Client: What surface of the target does the binder cover?

Consultant: In the models, it covers a patch of a DUF4440 domain-containing protein from Cytophagales, made up of one face of a helix, parts of nearby strands and the surrounding loops. The structures and binding outcomes we discuss are all computed, and none is measured.

Client: Here is the target: MPTTATSIRDEIRRANDTFEASFARGDSAAIARLYTDGGVVLPTGMEPIQGTAGIQAFWQGAMEMGIKQVKLKTREVEELEDTAIELGNYTLFAGNGQQIDQGKYMVVWKEQGGHWKLHQDIWNTNIPAAS

And the starting binder: MSDDEREREIRRKFRRALAFFKEHGAAMINVFQFRFKELATEAARLGRKRLIRELLEELKENIDPEFKKVVEHLEDFAEDLLEDVDRGRVRRRR

A model of the two together, with the target as the first chain:
């Protein structure tokens, strides 16, 4: 039976819109729900953080560090049957609208419960740490 | 909000940021640098030189040696702020 499907790129944009909106309102639980149950984030300089509770705590800490807005810009999406790979750029903003970081990310997307969710999420900054 | 209450808030925000950075390291290093500069600047706008030195001392005592260049950069920033407070340049920006 064919299903009426939103394209994977539309699903990714919708999830990224939700990520951005949830970050702006300080809702780390909503962000964590965008990941699969076994989802993982891969921050520089530490072991992978796996699972909903760990991912929520990580993004909550990022919010408390002073990040008030995240902008995500999809560059490429490659769909591989039950998997999609997104390459994109991110920008982070403080509460006064000042840009505090920008970089690039890669996300492996998987379908869970009829929805595409973030499964593996890795990023790194384009900005050197010290001048 | 009184200046004393603002000072306590600066201290609280810094300690949260420092704790997060100690646990998550390089992943948020640029965000942490921004946060330190933001809070030190707020302290400078209050004329609270001792608070600026306190933030710097806690930074130096709690950050892993692999981030030495970051600490030196933030120390230079804080020293410039202290000089600006002494010369009355920061308070005009409130």
């Amino acid at each position: 039976m064919p299903t009426t499907a939103t394209s994977i790129r539309d699903e990714i944009r919708r999830a990224n819109d939700t990520f951005e909106a949830s970050f702006a309102r300080g809702d780390s639980a909503a962000i964590a729900r965008l990941y699969t149950d076994g989802g993982v984030v891969l921050p520089t300089g530490m072991e992978p953080i796996q699972g909903t509770a760990g991912i929520q705590a990580f993004w909550q800490g990022a919010m408390e560090m002073g990040i008030k807005q995240v902008k995500l810009k999809t560059r490429e999406v490659e769909e591989l049957e039950d998997t999609a790979i997104e390459l994109g750029n991110y920008t982070l903003f403080a509460g006064n609208g000042q840009q505090i970081d920008q970089g690039k990310y890669m996300v492996v997307w998987k379908e869970q419960g009829g929805h595409w969710k973030l499964h593996q999420d890795i990023w790194n900054t384009n900005i050197p740490a010290a001048s | 909000m009184s200046d004393d209450e603002r000072e306590r808030e600066i201290r609280r925000k810094f300690r949260r940021a420092l704790a997060f950075f100690k646990e998550h390291g390089a992943a948020m290093i640029n965000v942490f640098q921004f946060r330190f500069k933001e809070l030190a600047t707020e302290a400078a706008r209050l004329g609270r030189k001792r608070l600026i030195r306190e933030l710097l001392e806690e930074l130096k005592e709690n950050i892993d040696p692999e981030f030495k260049k970051v600490v030196e950069h933030l120390e230079d920033f804080a020293e410039d702020l202290l000089e600006d407070v002494d010369r009355g340049r920061v308070r005009r920006r409130r």

What does Arg16Asn/Ala17Asn/Glu23Gln/Asn30Lys do to the binder?

Consultant: These positions lie in its first two helices. The start has no reliable placement on the target, so their contacts are unknown. This variant ranks worse and is no better placed, so the start remains the incumbent, our best design so far.

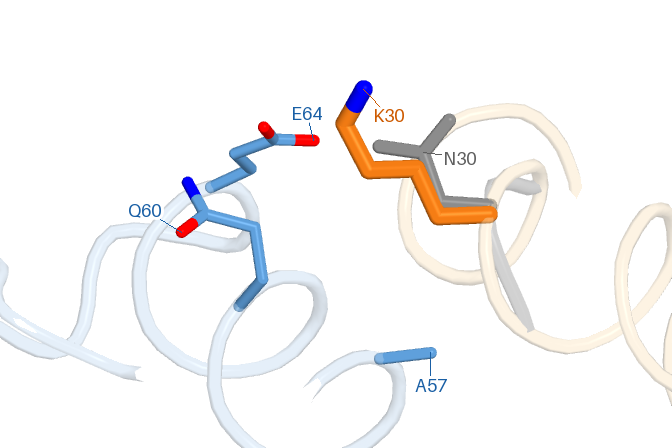
Asn30Lys near target Ala57, Gln60 and Glu64, with the old binder laid onto the new pose; old side chains are gray, new ones orange and target residues blue. In every panel, a dashed line is a polar contact in that particular model; some don't hold up in repeat predictions, and the text doesn't count them.

Client: What about Asn30Pro alone?

Consultant: Asn30, in the second helix, has no known partners at this stage. Proline ranks worse, with the pose still uncertain. It lacks a backbone amide hydrogen and may disturb the helix.

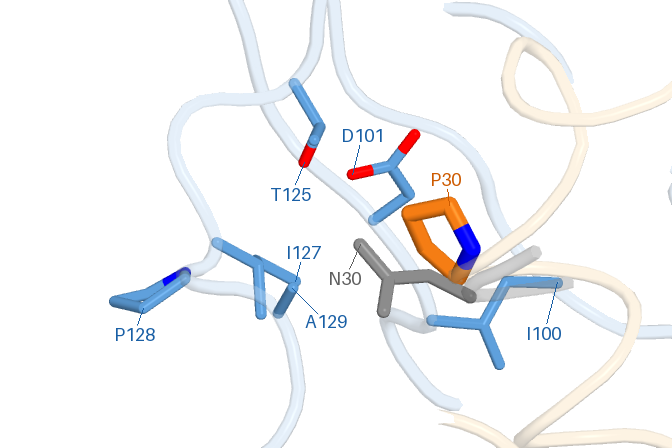
Asn30Pro near target Asp101, Thr125 and Ile127.

Client: And Arg16Leu/Ala17Gln/Phe21Asn/Phe32Leu?

Consultant: These also sit in the first two helices, without known contacts. The variant ranks worse and finds no dependable pose. Losing two aromatic rings may cost packing, but the edits cannot be judged separately.

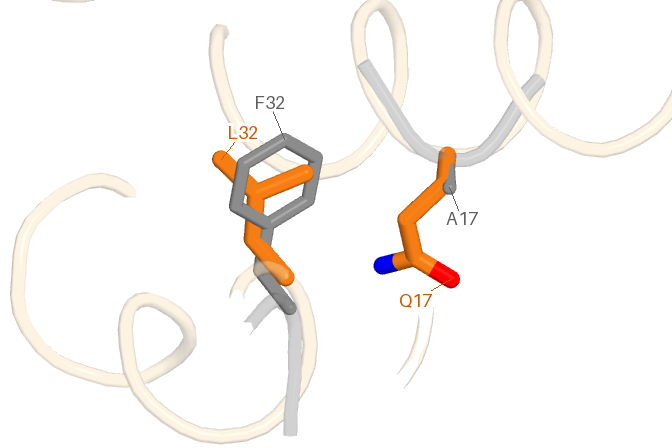
Phe32Leu and Ala17Gln, with the old binder laid onto the new pose.

Client: Does Gln33Glu change anything?

Consultant: It puts a negative charge on the second helix, where the glutamine's partners are unknown. The ranking gets worse, and no trustworthy pose emerges to explain why.

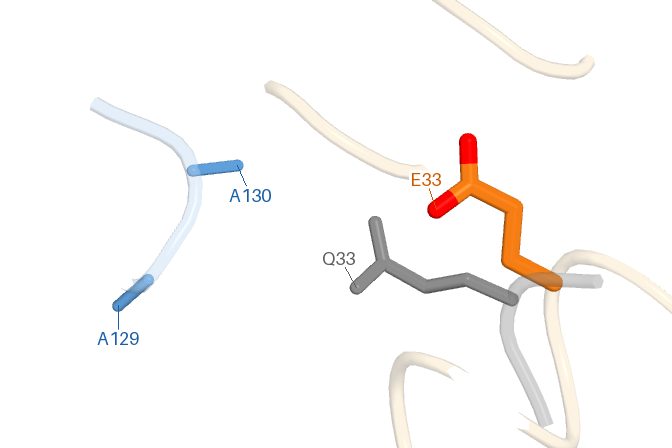
Gln33Glu near target Ala129 and Ala130.

Client: How does Phe67Tyr fare?

Consultant: It adds a hydroxyl to a binder loop residue with no established contacts. This ranks better and becomes the incumbent, now with a pose we can read. Tyr67 makes no steady contact with the target, so the benefit may be indirect, perhaps through the binder's own fold.

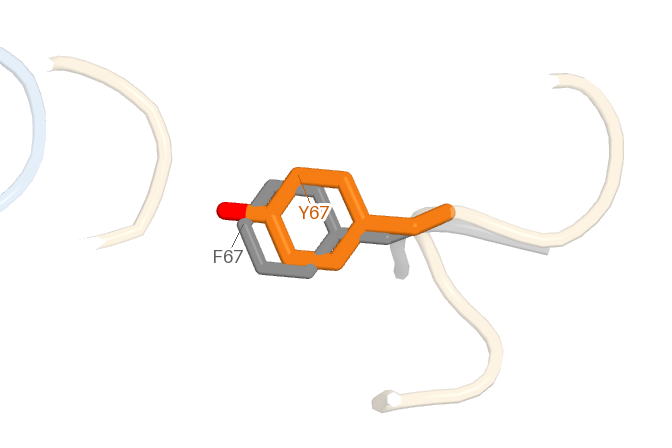
Phe67Tyr, with no target residue close enough to draw.

Client: What happens with Ile29Lys/Val31Glu/Phe34Ala/Val70Thr?

Consultant: In the second helix, Ile29 rests on target Ala129, Val31 on target Met65, Ile67 and Ile100, and Phe34 on target Ala94, Gln98 and Ile100. Val70, in the fourth helix, grazes target Ala129. The variant ranks far worse and loses its defined pose. Adding charges and removing a ring probably spoils the hydrophobic packing, though no single edit can be blamed.

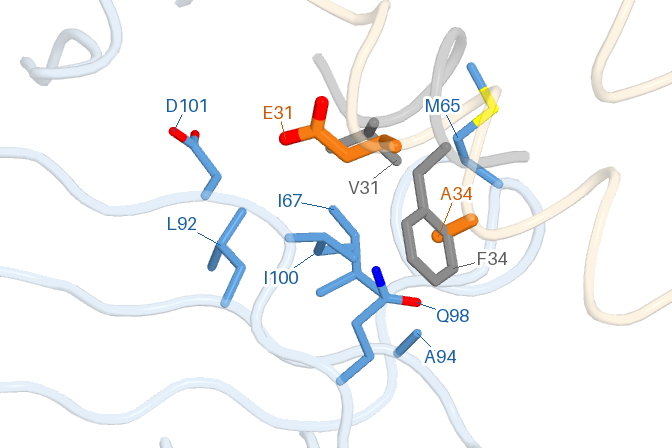
Val31Glu and Phe34Ala near target Met65, Ile67, Ala94 and Ile100.

Client: What about His24Phe?

Consultant: His24, in the loop between the first two helices, lies against target Met46 and Phe58. Phenylalanine ranks about the same, so the incumbent stays. It adds target Ile49 to those partners, but binder Phe20 loses target Phe58 and binder Ala27 loses its packing on target Thr44. The gain and losses may cancel.

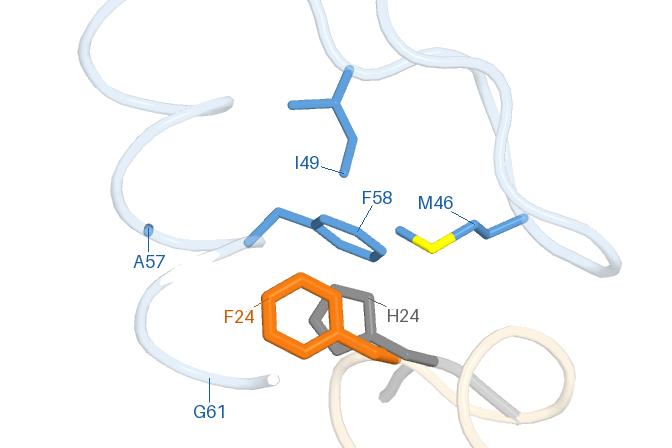
His24Phe near target Met46, Ile49 and Phe58.

Client: And His24Leu?

Consultant: Here the ring touching target Met46 and Phe58 gives way to a branched chain. It ranks worse, and the placement becomes uncertain. Hydrophobicity alone seems insufficient, and a flat ring may fit better.

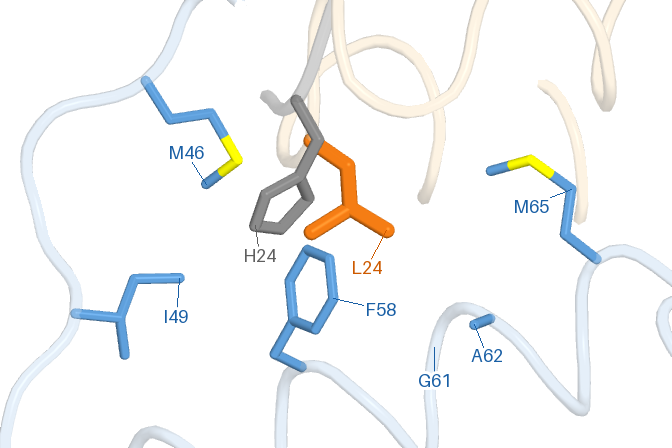
His24Leu near target Met46, Ile49 and Phe58.

Client: How does Ala27Glu do?

Consultant: Ala27, early in the second helix, nestles against target Pro43 and Thr44 and forms a backbone-to-backbone hydrogen bond with that threonine. The variant ranks far worse, with no reliable pose. In this incumbent, a longer, charged side chain may be hard to accommodate.

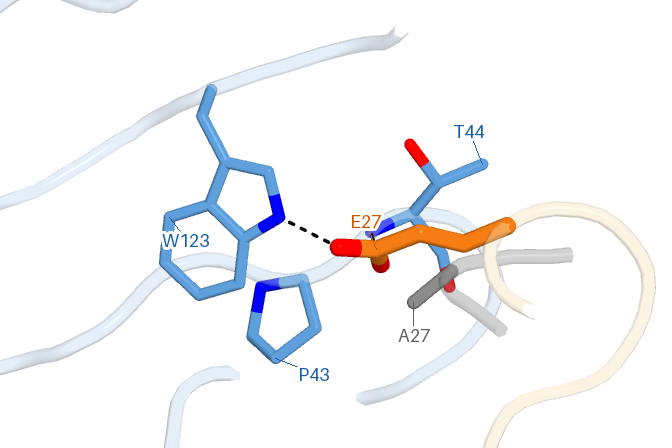
Ala27Glu near target Pro43, Thr44 and Trp123.

Client: What about His73Lys?

Consultant: His73, in the fourth helix, has no lasting contact with the target. Lysine ranks better and joins Tyr67 in the incumbent. It touches target Ala130, so its long, flexible chain may help by reaching that loop.

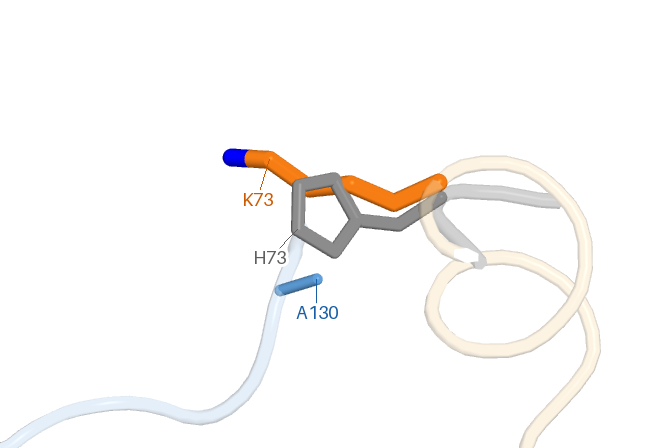
His73Lys near target Ala130.

Client: And Phe34Met?

Consultant: Phe34 lies on target Ala94, Gln98 and Ile100. With methionine the design ranks far worse and has no dependable placement. Both are hydrophobic, so this patch probably favors the broad, rigid ring.

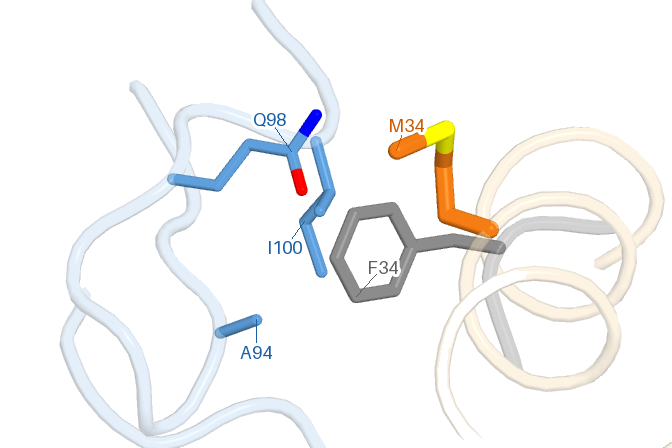
Phe34Met near target Ala94, Gln98 and Ile100.

Client: What comes of Arg16Ser/His24Phe/Gly25Pro/Ala27Glu?

Consultant: Arg16 and Gly25 have no steady target partners. His24 touches target Met46 and Phe58, while Ala27 touches target Pro43 and Thr44, with the backbone bond to the latter. The combination ranks far better, and all four edits enter the incumbent.

Phe24 now fits among target Pro43, Met46, Ile49 and Phe58. Glu27 lies against target Pro43 and Trp123 and hydrogen-bonds to both the side chain and backbone of target Thr44. Ser16 brushes target Glu64, Pro25 has no steady contact, and binder Met28 shifts from target Phe58 to Ala62.

Neither Phe24 nor Glu27 helps alone, so the edits appear to depend on their context. Proline at the start of the second helix might position both, but no variant isolates that.

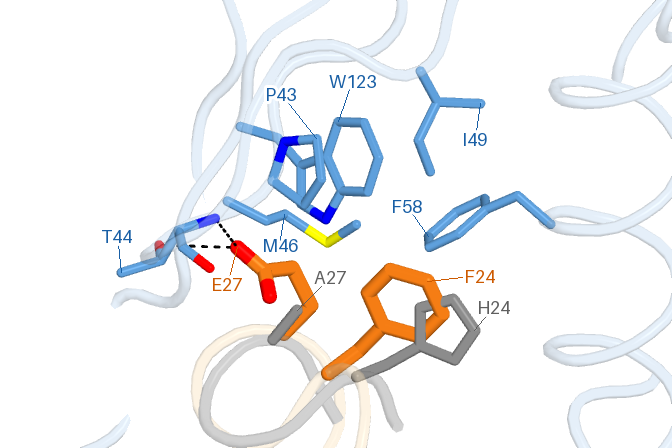
His24Phe and Ala27Glu near target Pro43, Thr44, Met46, Phe58 and Trp123.

Client: Does Asp76Glu matter?

Consultant: Asp76, in the fourth helix, has no stable target contact. The ranking is essentially unchanged, and the incumbent keeps aspartate. Glutamate makes no steady contact either and carries the same charge, which probably explains it.

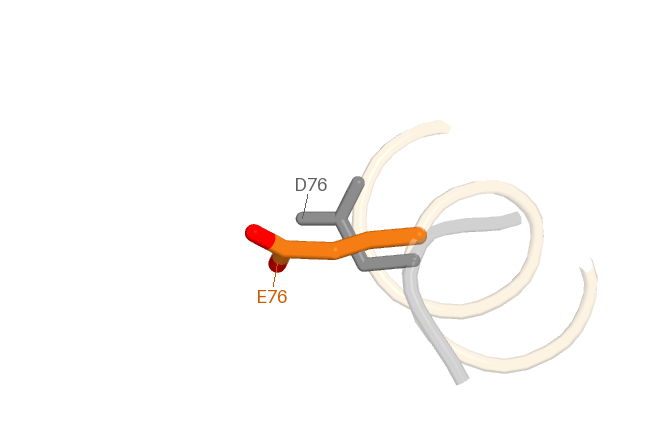
Asp76Glu, with no target residue close enough to draw.

Client: What about Glu27Ile?

Consultant: Glu27 touches target Pro43 and Trp123 and hydrogen-bonds to target Thr44. Isoleucine ranks far worse, leaving the pose unresolved. Its side chain cannot form those bonds, and its branching may crowd the target's loop.

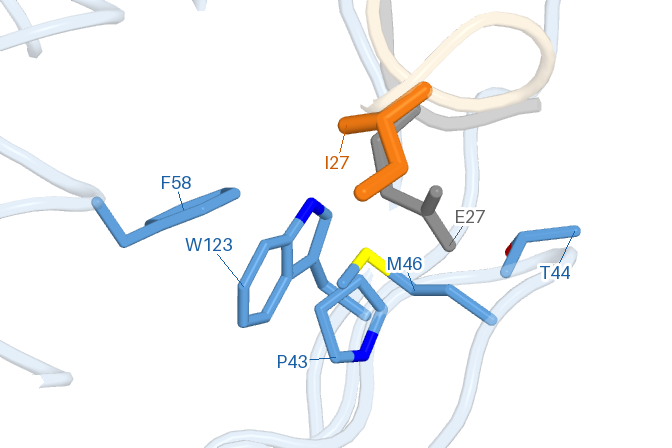
Glu27Ile near target Pro43, Thr44 and Trp123.

Client: And Phe24Thr/Glu27Ser/Arg35Glu/Val70Asp?

Consultant: Phe24 occupies the target's patch around Met46 and Phe58, and Glu27 holds target Thr44. Arg35, in the second helix, rests on target Met65 and hydrogen-bonds to the backbone of target Glu64 and Met65. Val70 touches target Ala129. This ranks far worse, without a credible pose. Several losses may contribute, including arginine's ability to donate hydrogen bonds, which glutamate's side chain lacks.

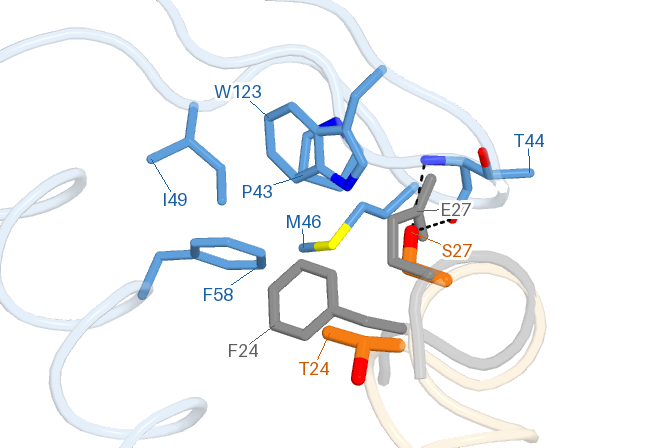
Glu27Ser and Phe24Thr near target Thr44, Met46, Phe58 and Trp123.

Client: How does Phe24Tyr compare?

Consultant: It adds a hydroxyl to the ring lying among target Pro43, Met46, Ile49 and Phe58. The result ranks far worse. Tyrosine keeps the last three partners but loses Pro43. Binder Asn30 loses its hydrogen bond to target Asp101, and binder Ala17 and Ile29 lose target Met65 and Ala129, respectively. New contacts, including a hydrogen bond from binder Glu27 to target Trp123, do not compensate. The hydroxyl may fit poorly and shift the whole binder.

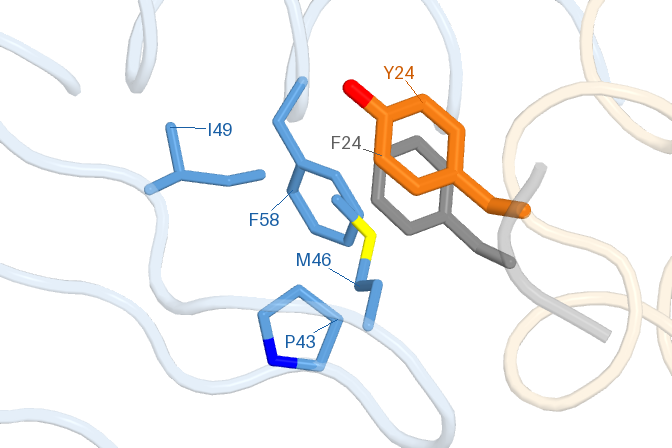
Phe24Tyr near target Pro43, Met46, Ile49 and Phe58.

Client: What about Phe20Tyr/Glu23Gln/Phe24Leu/Arg35Trp?

Consultant: In the first helix, Phe20 covers target Phe58, Gly61, Ala62 and Met65, and Glu23 skims target Met46. Phe24 fills the neighboring patch, and Arg35 bonds to the target's backbone at Glu64 and Met65. The variant ranks far worse and cannot be placed reliably. Leucine at 24 is unfavorable alone in an earlier incumbent, but the other edits could also contribute.

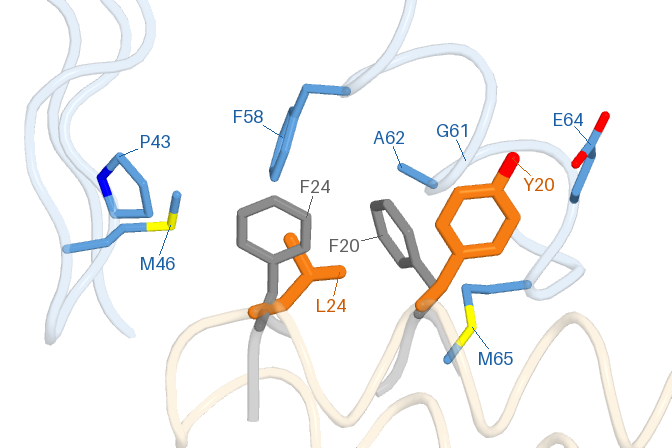
Phe20Tyr and Phe24Leu near target Met46, Phe58 and Met65, with the variant laid onto the earlier design's pose.

Client: And Phe24Thr/Glu27Ser/Asn30Pro/Phe32His?

Consultant: Alongside Phe24 and Glu27, with their contacts around target Pro43, this changes Phe32, which rests on target Met65. It also changes Asn30, which hydrogen-bonds to target Asp101, Thr125 and the backbone of Ile127. It ranks far worse, and the pose dissolves into uncertainty. Proline cannot reproduce that polar network, though the lost rings and shorter residue 27 may matter as much.

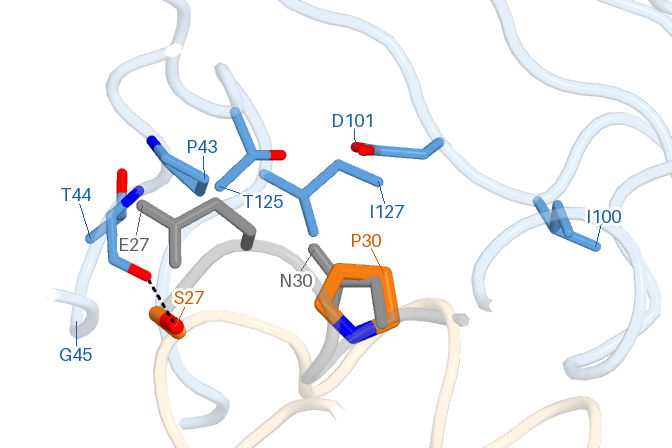
Asn30Pro and Glu27Ser near target Thr44, Asp101, Thr125 and Ile127.

Client: What does Ser16Arg/Phe24Thr/Glu27Ser/Val90Ile do?

Consultant: Ser16 just reaches target Glu64, and Val90, in a binder loop, has no steady contact. Phe24 and Glu27 together span target Pro43, Thr44, Met46, Ile49, Phe58 and Trp123. The variant ranks far worse.

Arg16 and Ile90 leave their positions' contacts unchanged. Thr24 keeps only target Met46, and Ser27 only a bond to the backbone of target Thr44. Binder Met28 gains target Phe58 and binder Arg35 gains target Gly66, but binder Asn30 loses target Asp101 and Thr125. The shorter side chains at 24 and 27 are the likeliest cause.

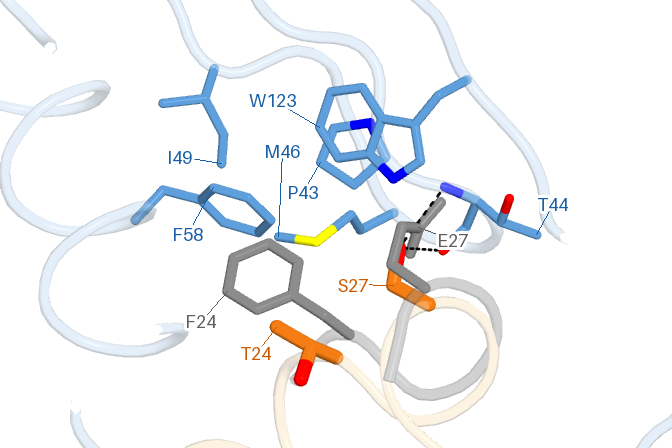
Glu27Ser and Phe24Thr near target Pro43, Thr44, Met46 and Phe58.

Client: Which design is best overall?

Consultant: The one carrying Arg16Ser/His24Phe/Gly25Pro/Ala27Glu/Phe67Tyr/His73Lys. It ranks far better than the start and has a confidently predicted interface.

Its sequence is: MSDDEREREIRRKFRSALAFFKEFPAEMINVFQFRFKELATEAARLGRKRLIRELLEELKENIDPEYKKVVEKLEDFAEDLLEDVDRGRVRRRR

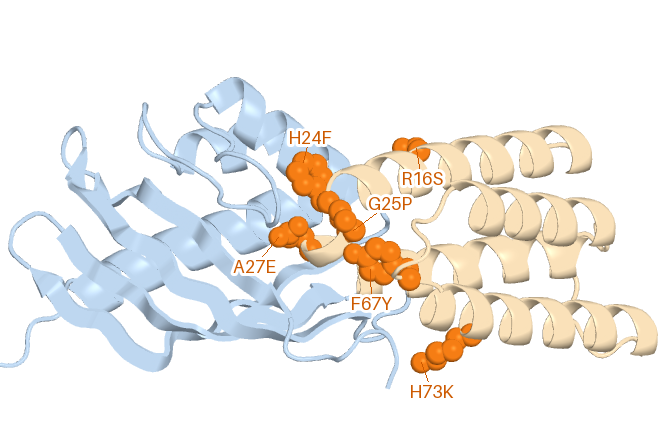
The final complex, with the target pale blue, the binder pale orange and side chains that differ from the start as orange spheres.

Client: So what does this target want from a binder?

Consultant: The predictions favor a hydrophobic face built on the binder's second helix and the residues just before it. Phenylalanine suits position 24, against target Pro43, Met46, Ile49 and Phe58, and position 34, against target Ala94, Gln98 and Ile100. Binder Phe20, Met28, Val31 and Phe32 cluster around target Met65, although none is tested alone.

Polar contacts border that face. Binder Glu27 bonds to target Thr44, but is favored only with Ser16, Phe24 and Pro25 present. Binder Asn30 bonds to target Asp101 and Thr125, while binder Gln33 and Arg35 bond to the target's backbone. Tyr67 and Lys73 are also worth keeping in the binder, though neither holds a steady target contact in the final model.

The predictions argue against tyrosine or non-aromatic residues at binder position 24, methionine at 34, isoleucine at 27, proline at 30, glutamate at 33, and sets of edits that put charges into the hydrophobic face.